Notebook: a nanobody against the RNA-binding protein YhbY

The target is YhbY, a ribosome assembly RNA-binding protein from Gammaproteobacteria; the chain used here may be one domain of it.

Target sequence: MSLQARERRNLRRVGHHLDPVVTIGDGGVSDGVIAETNRALKDHELIKVRLPAVEREDRRALADALCAACRAELVQSIGRIVLIYRAAAEPDPNKSNVLRHQLAR

The binding site on the target combines a loop, D26 to S30, with helical residues D31, I34, E57, D58, A61, L62, A65, A68 and A69. It offers three kinds of surface: acidic side chains (D26, D31, E57, D58), a greasy helical patch (A61, L62, A65 and neighbours), and a loop whose glycines leave the backbone exposed.

The binder is a nanobody, a single antibody domain that reaches its target mainly through three loops, CDR1, CDR2 and CDR3. Residues are numbered sequentially along each chain, not by an antibody scheme.

Starting binder sequence: QVQLVESGGGLVQAGDSLTLSCAASGRTAIILTMGWFRQHPGKEREFVASIKVSSGKTYYADSVKGRFTISRDDVKNMVYLQMNSLKPEDTAVYYCAAAHNPLRYDSPESYDYWGQGTQVTVSS

Here is the predicted structure of the unmutated complex.
Amino acid sequence: MSLQARERRNLRRVGHHLDPVVTIGDGGVSDGVIAETNRALKDHELIKVRLPAVEREDRRALADALCAACRAELVQSIGRIVLIYRAAAEPDPNKSNVLRHQLAR
Amino acid sequence: QVQLVESGGGLVQAGDSLTLSCAASGRTAIILTMGWFRQHPGKEREFVASIKVSSGKTYYADSVKGRFTISRDDVKNMVYLQMNSLKPEDTAVYYCAAAHNPLRYDSPESYDYWGQGTQVTVSS
Repeated sequence: MSLQARERRNLRRVGHHLDPVVTIGDGGVSDGVIAETNRALKDHELIKVRLPAVEREDRRALADALCAACRAELVQSIGRIVLIYRAAAEPDPNKSNVLRHQLAR
Repeated sequence: QVQLVESGGGLVQAGDSLTLSCAASGRTAIILTMGWFRQHPGKEREFVASIKVSSGKTYYADSVKGRFTISRDDVKNMVYLQMNSLKPEDTAVYYCAAAHNPLRYDSPESYDYWGQGTQVTVSS
């Protein structure tokens, strides 16, 4: 099941000011990176990941591999930053970037 | 985890051709580079060929350029090494390797998963 266009636009808006919380380094999509990303997605649902300084094609390959491993959606890619999303089964209202944005009124 | 299994090794004569195969299984979606290395008796593993999964770009050691061709079947998660015009100097154990990064392609330290190896012997 993939995100609809309206959902993607909303997630991009929510994610605009987020700081990256995961960095892919020289090891690529290692077990450690996958575990860290899964924990961050469970907590926050919407996160930014910093990619290494490599060619655009290789950055996209890393992002796609990470999303496949974490069952996440690639929402946006700008330069070396990707915004990825996975809905949590029981999102934490104190940690979810999606719920925190919805509750900010 | 990723598992790699090589096949296709054997004894051939100089000038012959041989195709090595490597089957990848497990968490294959994270494989971004696949390659072949070889190890002569008593020596370190040396780079033979590699392929980036996403782009299909290939890289070869100078000693095998023009004679060896690496290719990949995306659907089957197979990588092949077609070895033509074999020389006695090509005699080695050949190892399939895979990496979950696209950064370096010719260094054994950059590869995260390794097969058991398959012997290729080229007699004169």

Everything below, structures and binding outcomes alike, is computed; nothing has been measured in the laboratory. Each mutant is built on the best design so far and compared with it.

1. The first mutation is K52→R, in CDR2. In the starting design, binder K52 forms a salt bridge with target D58. The mutation is predicted to weaken binding to the target, so K52 stays. R52 keeps the positive charge, yet in the model it makes only slight contact with D58. The likely reason is that arginine's larger, differently shaped head group does not settle against D58 as lysine does.

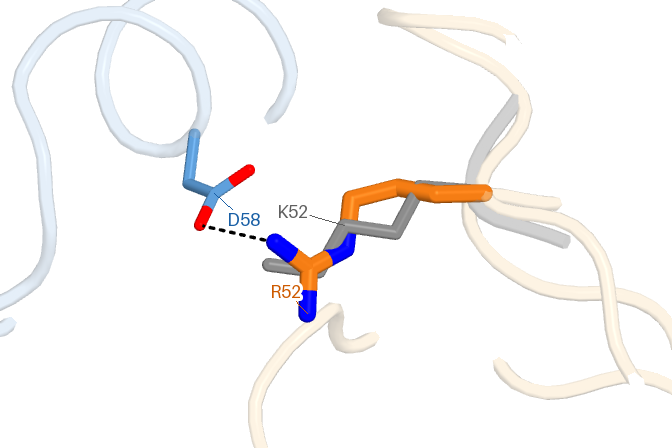
Close-up of K52→R, with the old side chain gray, the new one orange and target residue D58 blue. Only one of the repeated predictions is pictured each time, with dashes for its possible hydrogen bonds; the text follows the consensus of the predictions, so the two can differ.

2. This mutant joins I30→L in CDR1 + H100→Q in CDR3. Binder I30 packs against target V29. Binder H100 is busier: its side chain hydrogen-bonds to the backbone of G27, its backbone pairs with that of V29, and it packs on V29 and S30. The I30→L + H100→Q mutant looks like a much worse binder than the best design so far, by prediction, and is dropped. L30 actually touches more of the target, reaching V29, I34 and A65. Q100 keeps only a side-chain hydrogen bond to the backbone of V29, and the unchanged R27 loses its packing on I34. The lost loop contacts probably outweigh the extra greasy ones, though the two mutations are not tested apart.

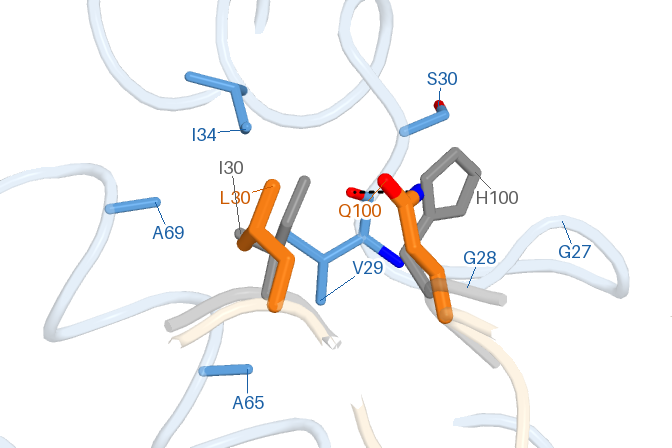
Close-up of I30→L + H100→Q, with target residues G27, G28, V29, S30, I34, A65 and A69.

3. Next comes R27→N in CDR1 + N101→P in CDR3. Binder R27 forms a salt bridge with target D31 and packs on I34, while N101 lies only lightly against the loop at D26, G27 and G28. Scored against the best design so far, the mutant's predicted binding is judged far worse, and both original residues remain. The model finds no reliable placement for either new side chain. Asparagine has no charge to offer D31, and proline stiffens the backbone; either could contribute, and the pair cannot be separated.

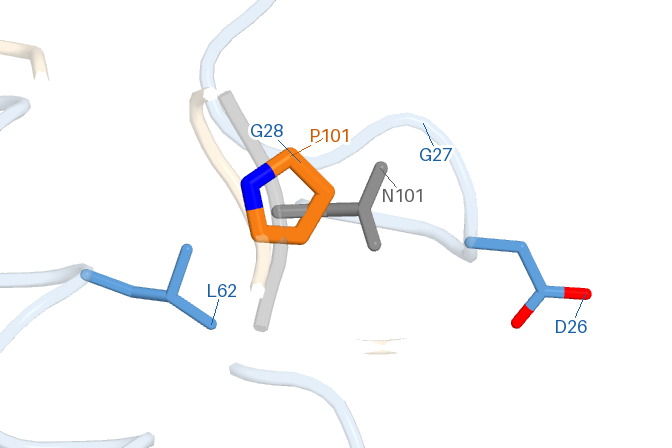
Close-up of N101→P, with target residues D26, G27, G28 and L62.

4. The single mutation L32→Y changes a CDR1 residue that packs against the greasy helical patch, touching target A61, L62 and A65. One would expect this mutant to bind the target much more weakly than the best design so far, so L32 is kept. Y32 has no trustworthy position in the model. Tyrosine is bulkier than leucine and carries a polar hydroxyl, which plausibly suits this small, nonpolar patch less well.

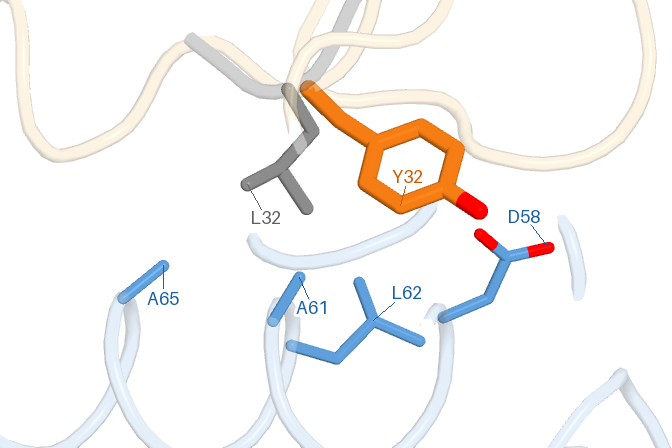
Close-up of L32→Y, with target residues D58, A61, L62 and A65.

5. A29→V in CDR1 + H100→N in CDR3 are tried together. Binder A29 makes only faint contact with target A65 and A68; H100 holds the loop through G27, V29 and S30 as before. Introduce both mutations and what you get is, by prediction, roughly no shift in binding, so the best design so far is unchanged. V29 of the binder now packs on A68 and A69. N100 gives up G27 and S30 but keeps the backbone pairing with target V29, adds a side-chain hydrogen bond to that residue's backbone, and still packs on it. Holding on to V29 may be what makes this swap tolerable, although a gain at one position could be hiding a loss at the other.

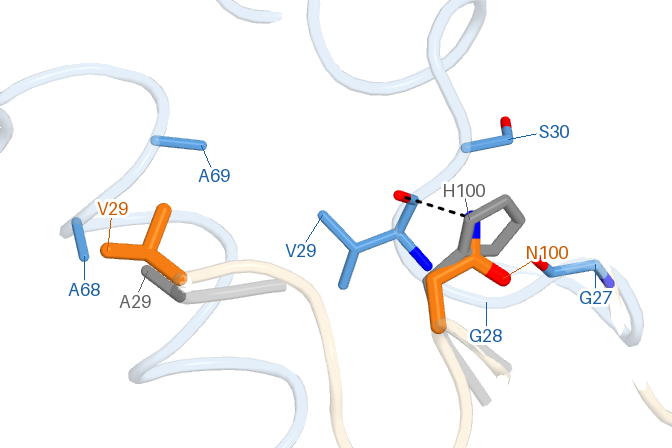
Close-up of A29→V + H100→N, with target residues G27, G28, V29, S30, A68 and A69.

6. Two acidic residues enter CDR3 with H100→E + P102→E. Binder H100 still grips the G27 to S30 loop, and P102 packs on target D58 and L62. The double mutation is predicted to weaken binding to the target severely, and neither change is carried forward. Neither glutamate can be placed with confidence. The site is rich in acidic residues, and E102 in particular would bring negative charge towards D58, so repulsion is a reasonable suspicion; the shares of the two mutations remain unknown.

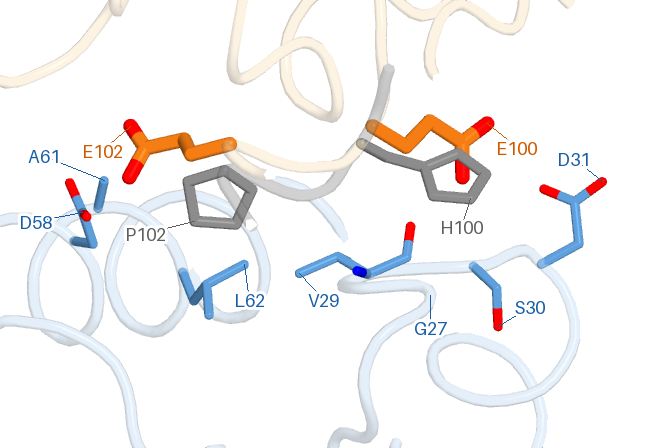
Close-up of H100→E + P102→E, with target residues G27, V29, S30, D31, D58, A61 and L62.

7. I30→A in CDR1 is paired with S55→R in CDR2. Binder I30 packs on target V29, and S55 only grazes E57. The I30→A + S55→R mutant looks, in the prediction, like a far worse binder than the best design so far, which therefore stands. The model places neither new residue reliably. Alanine is much smaller than isoleucine and would offer V29 less surface, which may matter; on charge alone, an arginine near E57 looks harmless, but its effect is not isolated here.

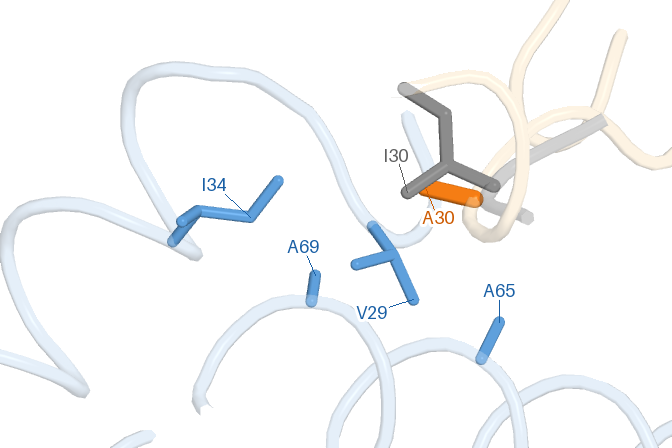
Close-up of I30→A, with target residues V29, I34, A65 and A69.

8. L32→D returns to the CDR1 leucine that covers target A61, L62 and A65. The mutant has been scored against the best design so far, and its predicted binding is judged far worse; L32 stays again. D32 has no dependable pose. A charged side chain facing a nonpolar patch is expected to be costly, since it loses water without gaining a partner there.

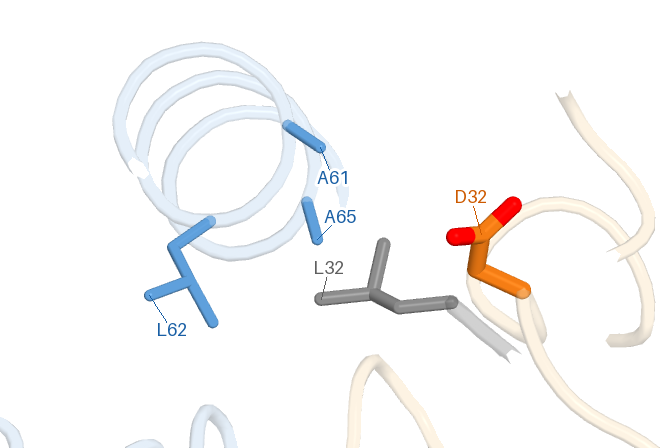
Close-up of L32→D, with target residues A61, L62 and A65.

9. Y113→W sits near the end of CDR3, where binder Y113 makes only passing contact with target D31. Compared with the best design so far, one would expect this mutant to bind the target far more weakly, so Y113 remains. W113 is not confidently placed. Tryptophan is larger, and crowding is possible, but so slight an original contact does not explain so large a predicted loss.

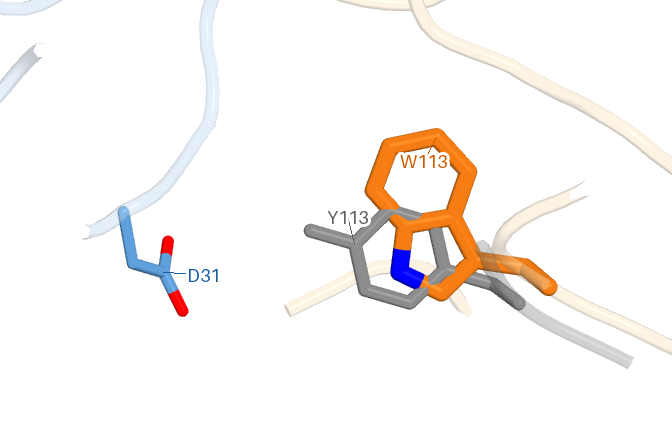
Close-up of Y113→W, with target residue D31.

10. This mutant combines K52→E in CDR2 + L103→H in CDR3. Binder K52 forms the salt bridge with target D58, and L103 packs on V54. Introduce the pair and what you get is a large predicted decline in binding; both are discarded. Neither E52 nor H103 has a reliable pose. Replacing lysine with glutamate sets negative charge against negative charge at D58, a likely contributor, while the part played by H103 cannot be read from this pair.

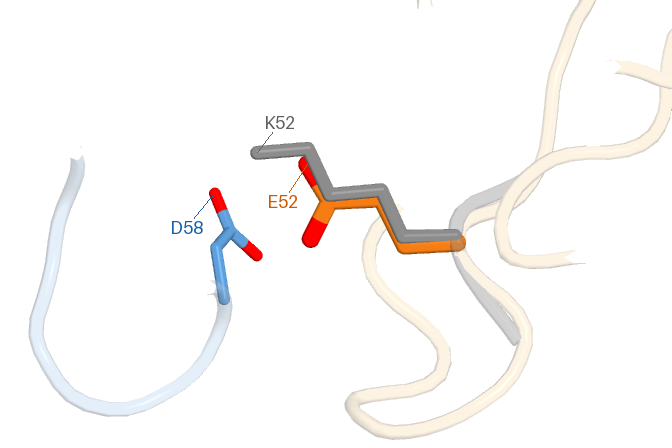
Close-up of K52→E, the mutant laid onto the earlier design's pose, with target residue D58.

11. Two neighbours in CDR3 change together: P102→F + L103→A. Binder P102 packs on target D58 and L62, and L103 packs on V54. The double mutation is predicted to strengthen binding to the target, so F102 and A103 are carried forward as part of the new best design so far. F102 packs on D58, A61 and L62, while A103 leaves V54 and only brushes D26. The unchanged N101 now packs on G27. A large aromatic ring covering more of the greasy patch is the probable benefit, though the two mutations are not separated.

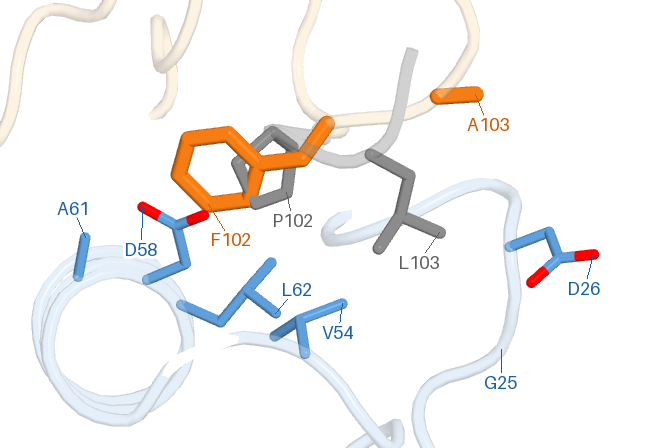
Close-up of P102→F + L103→A, with target residues G25, D26, V54, D58, A61 and L62.

12. On this new background comes A29→I in CDR1 + H100→T in CDR3. Binder A29 barely meets target A65 and A68; H100 bonds to the backbones of G27 and V29 and packs on V29 and S30. The mutant looks like a much worse binder than the best design so far, again by prediction, and neither mutation is kept. Both new residues lack a confident pose. Threonine is shorter than histidine and may not sustain the loop contacts, while isoleucine may be too bulky beside the helix; the pair does not say which matters.

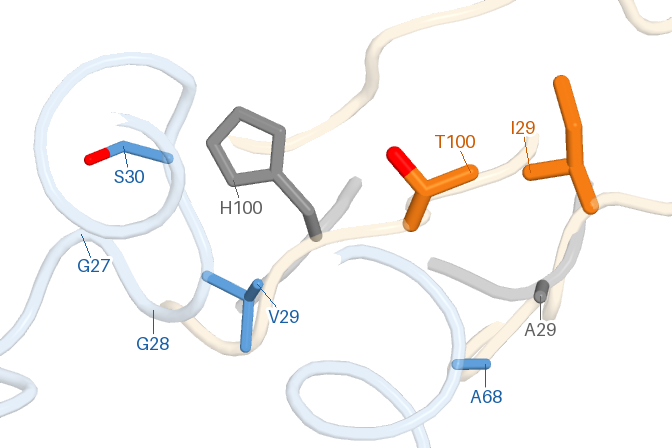
Close-up of A29→I + H100→T, with target residues G27, G28, V29, S30 and A68.

13. I30→G + L32→H alters two CDR1 residues at once. Binder I30 packs on target V29, and L32 packs on A61 and L62. Scored against the best design so far, the mutant's predicted binding is judged far worse, and I30 and L32 both stay. Neither replacement is placed reliably. Glycine has no side chain to cover V29, and histidine is more polar than leucine, so the likely cost is lost greasy contact, shared in unknown proportion.

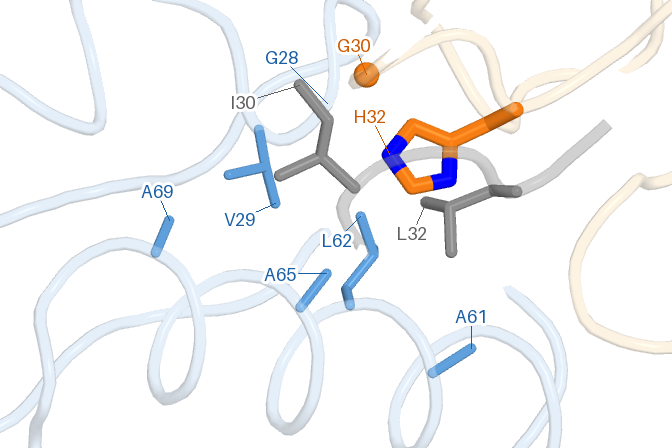
Close-up of I30→G + L32→H, with target residues G28, V29, A61, L62, A65 and A69.

14. S107→R lies in CDR3, but binder S107 has no lasting contact with the target. One would expect this mutant to bind the target about as tightly as the best design so far, and S107 is retained. R107 makes no steady contact either, which fits the flat result: the new charge appears to have nothing to work on.

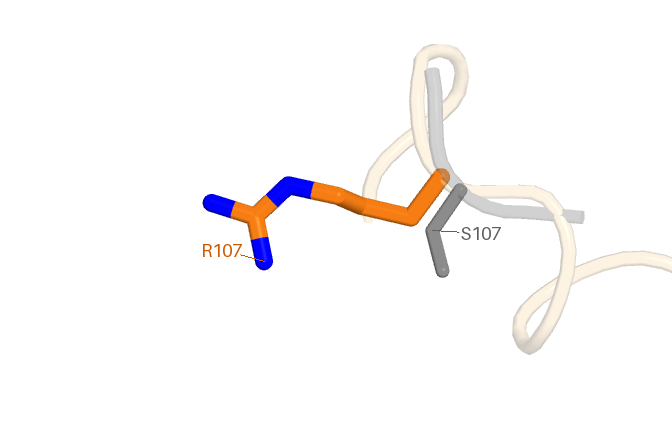
Close-up of S107→R, where no target residue is close enough to be drawn.

15. A103→R revisits the CDR3 position next to F102, where binder A103 scarcely touches target D26. Introduce this mutation and what you get is a large predicted improvement in binding, so R103 joins the best design so far. R103 packs on D26. H100 loses its side-chain hydrogen bond to the backbone of G27, evidently an affordable price in the model. The probable reason is charge: a positive side chain now lies against an acidic residue that previously had little company.

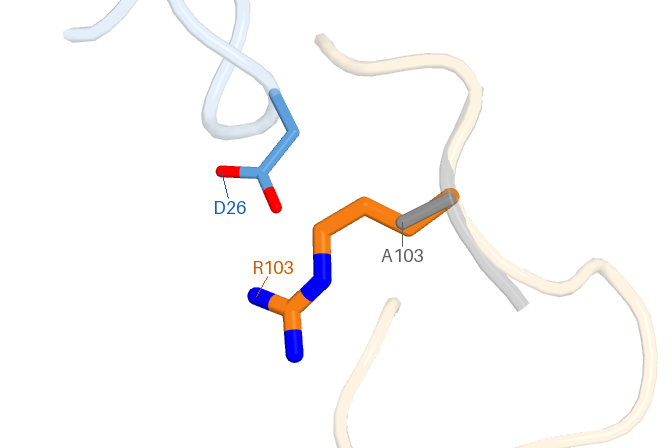
Close-up of A103→R, with target residue D26.

16. S55→G trims a CDR2 residue that only skims target E57. The mutation is predicted to leave binding to the target about unchanged, and S55 stays in place. G55 skims E57 just as lightly. With so little contact at stake, removing the small side chain seems to cost nothing noticeable.

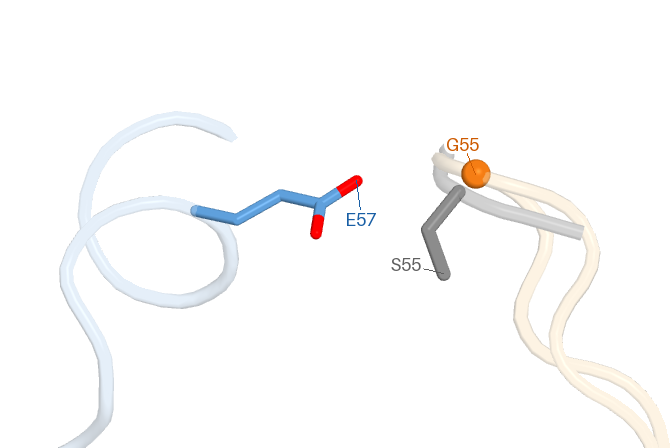
Close-up of S55→G, with target residue E57.

17. The mutant K52→N in CDR2 + N101→Q in CDR3 touches two working positions. Binder K52 forms its salt bridge with target D58, and N101 packs on G27. This mutant looks like a far worse binder than the best design so far, by prediction, and is set aside. N52 still makes a hydrogen bond to D58, Q101 still packs on G27, and H100 even regains its bond to the G27 backbone. Losing lysine's charge opposite D58 is the likeliest culprit, but the contacts account for only part of so large a drop.

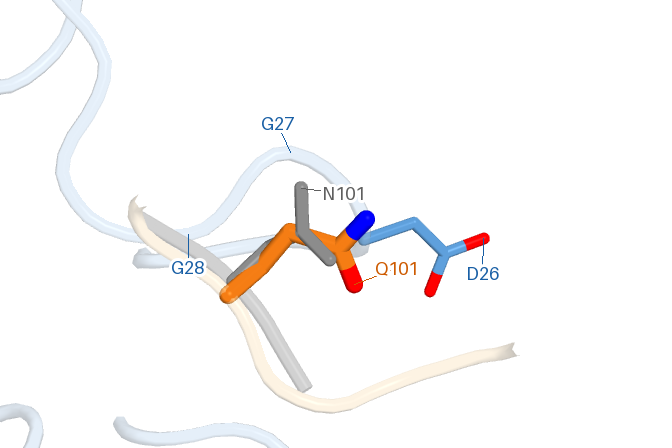
Close-up of N101→Q, with target residues D26, G27 and G28.

The overall best is the design carrying F102 and R103, with every other residue as in the start. It is predicted to bind far better than the starting design, through a confidently modelled interface.

Final binder sequence: QVQLVESGGGLVQAGDSLTLSCAASGRTAIILTMGWFRQHPGKEREFVASIKVSSGKTYYADSVKGRFTISRDDVKNMVYLQMNSLKPEDTAVYYCAAAHNFRRYDSPESYDYWGQGTQVTVSS

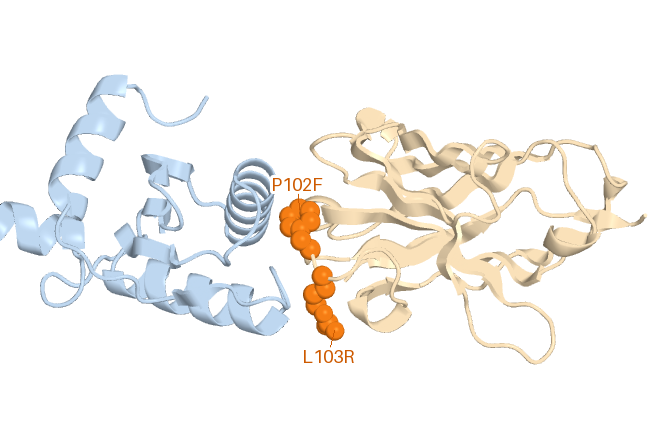
The whole final complex, target pale blue and binder pale orange, with the side chains that differ from the start as orange spheres.

What this target wants from a binder, as far as the predictions go, is positive charge around its acidic rim, greasy bulk over its helical patch, and a steady hold on its loop.

For charge, the predictions favor lysine at 52 facing D58: arginine alone is worse, and the mutants carrying glutamate or asparagine fare far worse, though each had a partner mutation. R103 beside D26 is the clearest single gain. R27 pairs with D31 and is best kept, on the weaker evidence of one double mutant.

For the greasy patch, position 32 favors leucine; tyrosine and aspartate each fail alone, and histidine fails in a pair. F102 is favored over A61 and L62, but its gain arrived together with a change at 103. I30 is worth keeping against V29, since leucine, alanine and glycine all appear in losing pairs.

For the loop, H100 is a sound choice. Asparagine seems tolerable there when paired with A29→V, whereas glutamine, glutamate and threonine all sit in losing pairs. N101 is also safest left alone, as proline and glutamine both occur in mutants that lose.

The predictions warn against acidic side chains near D58 and polar or charged ones on the helical patch. Y113 is best left as it is, for reasons the contacts do not show. Positions 55 and 107 tolerate the single mutations tried, S55→G and S107→R, and offer little leverage.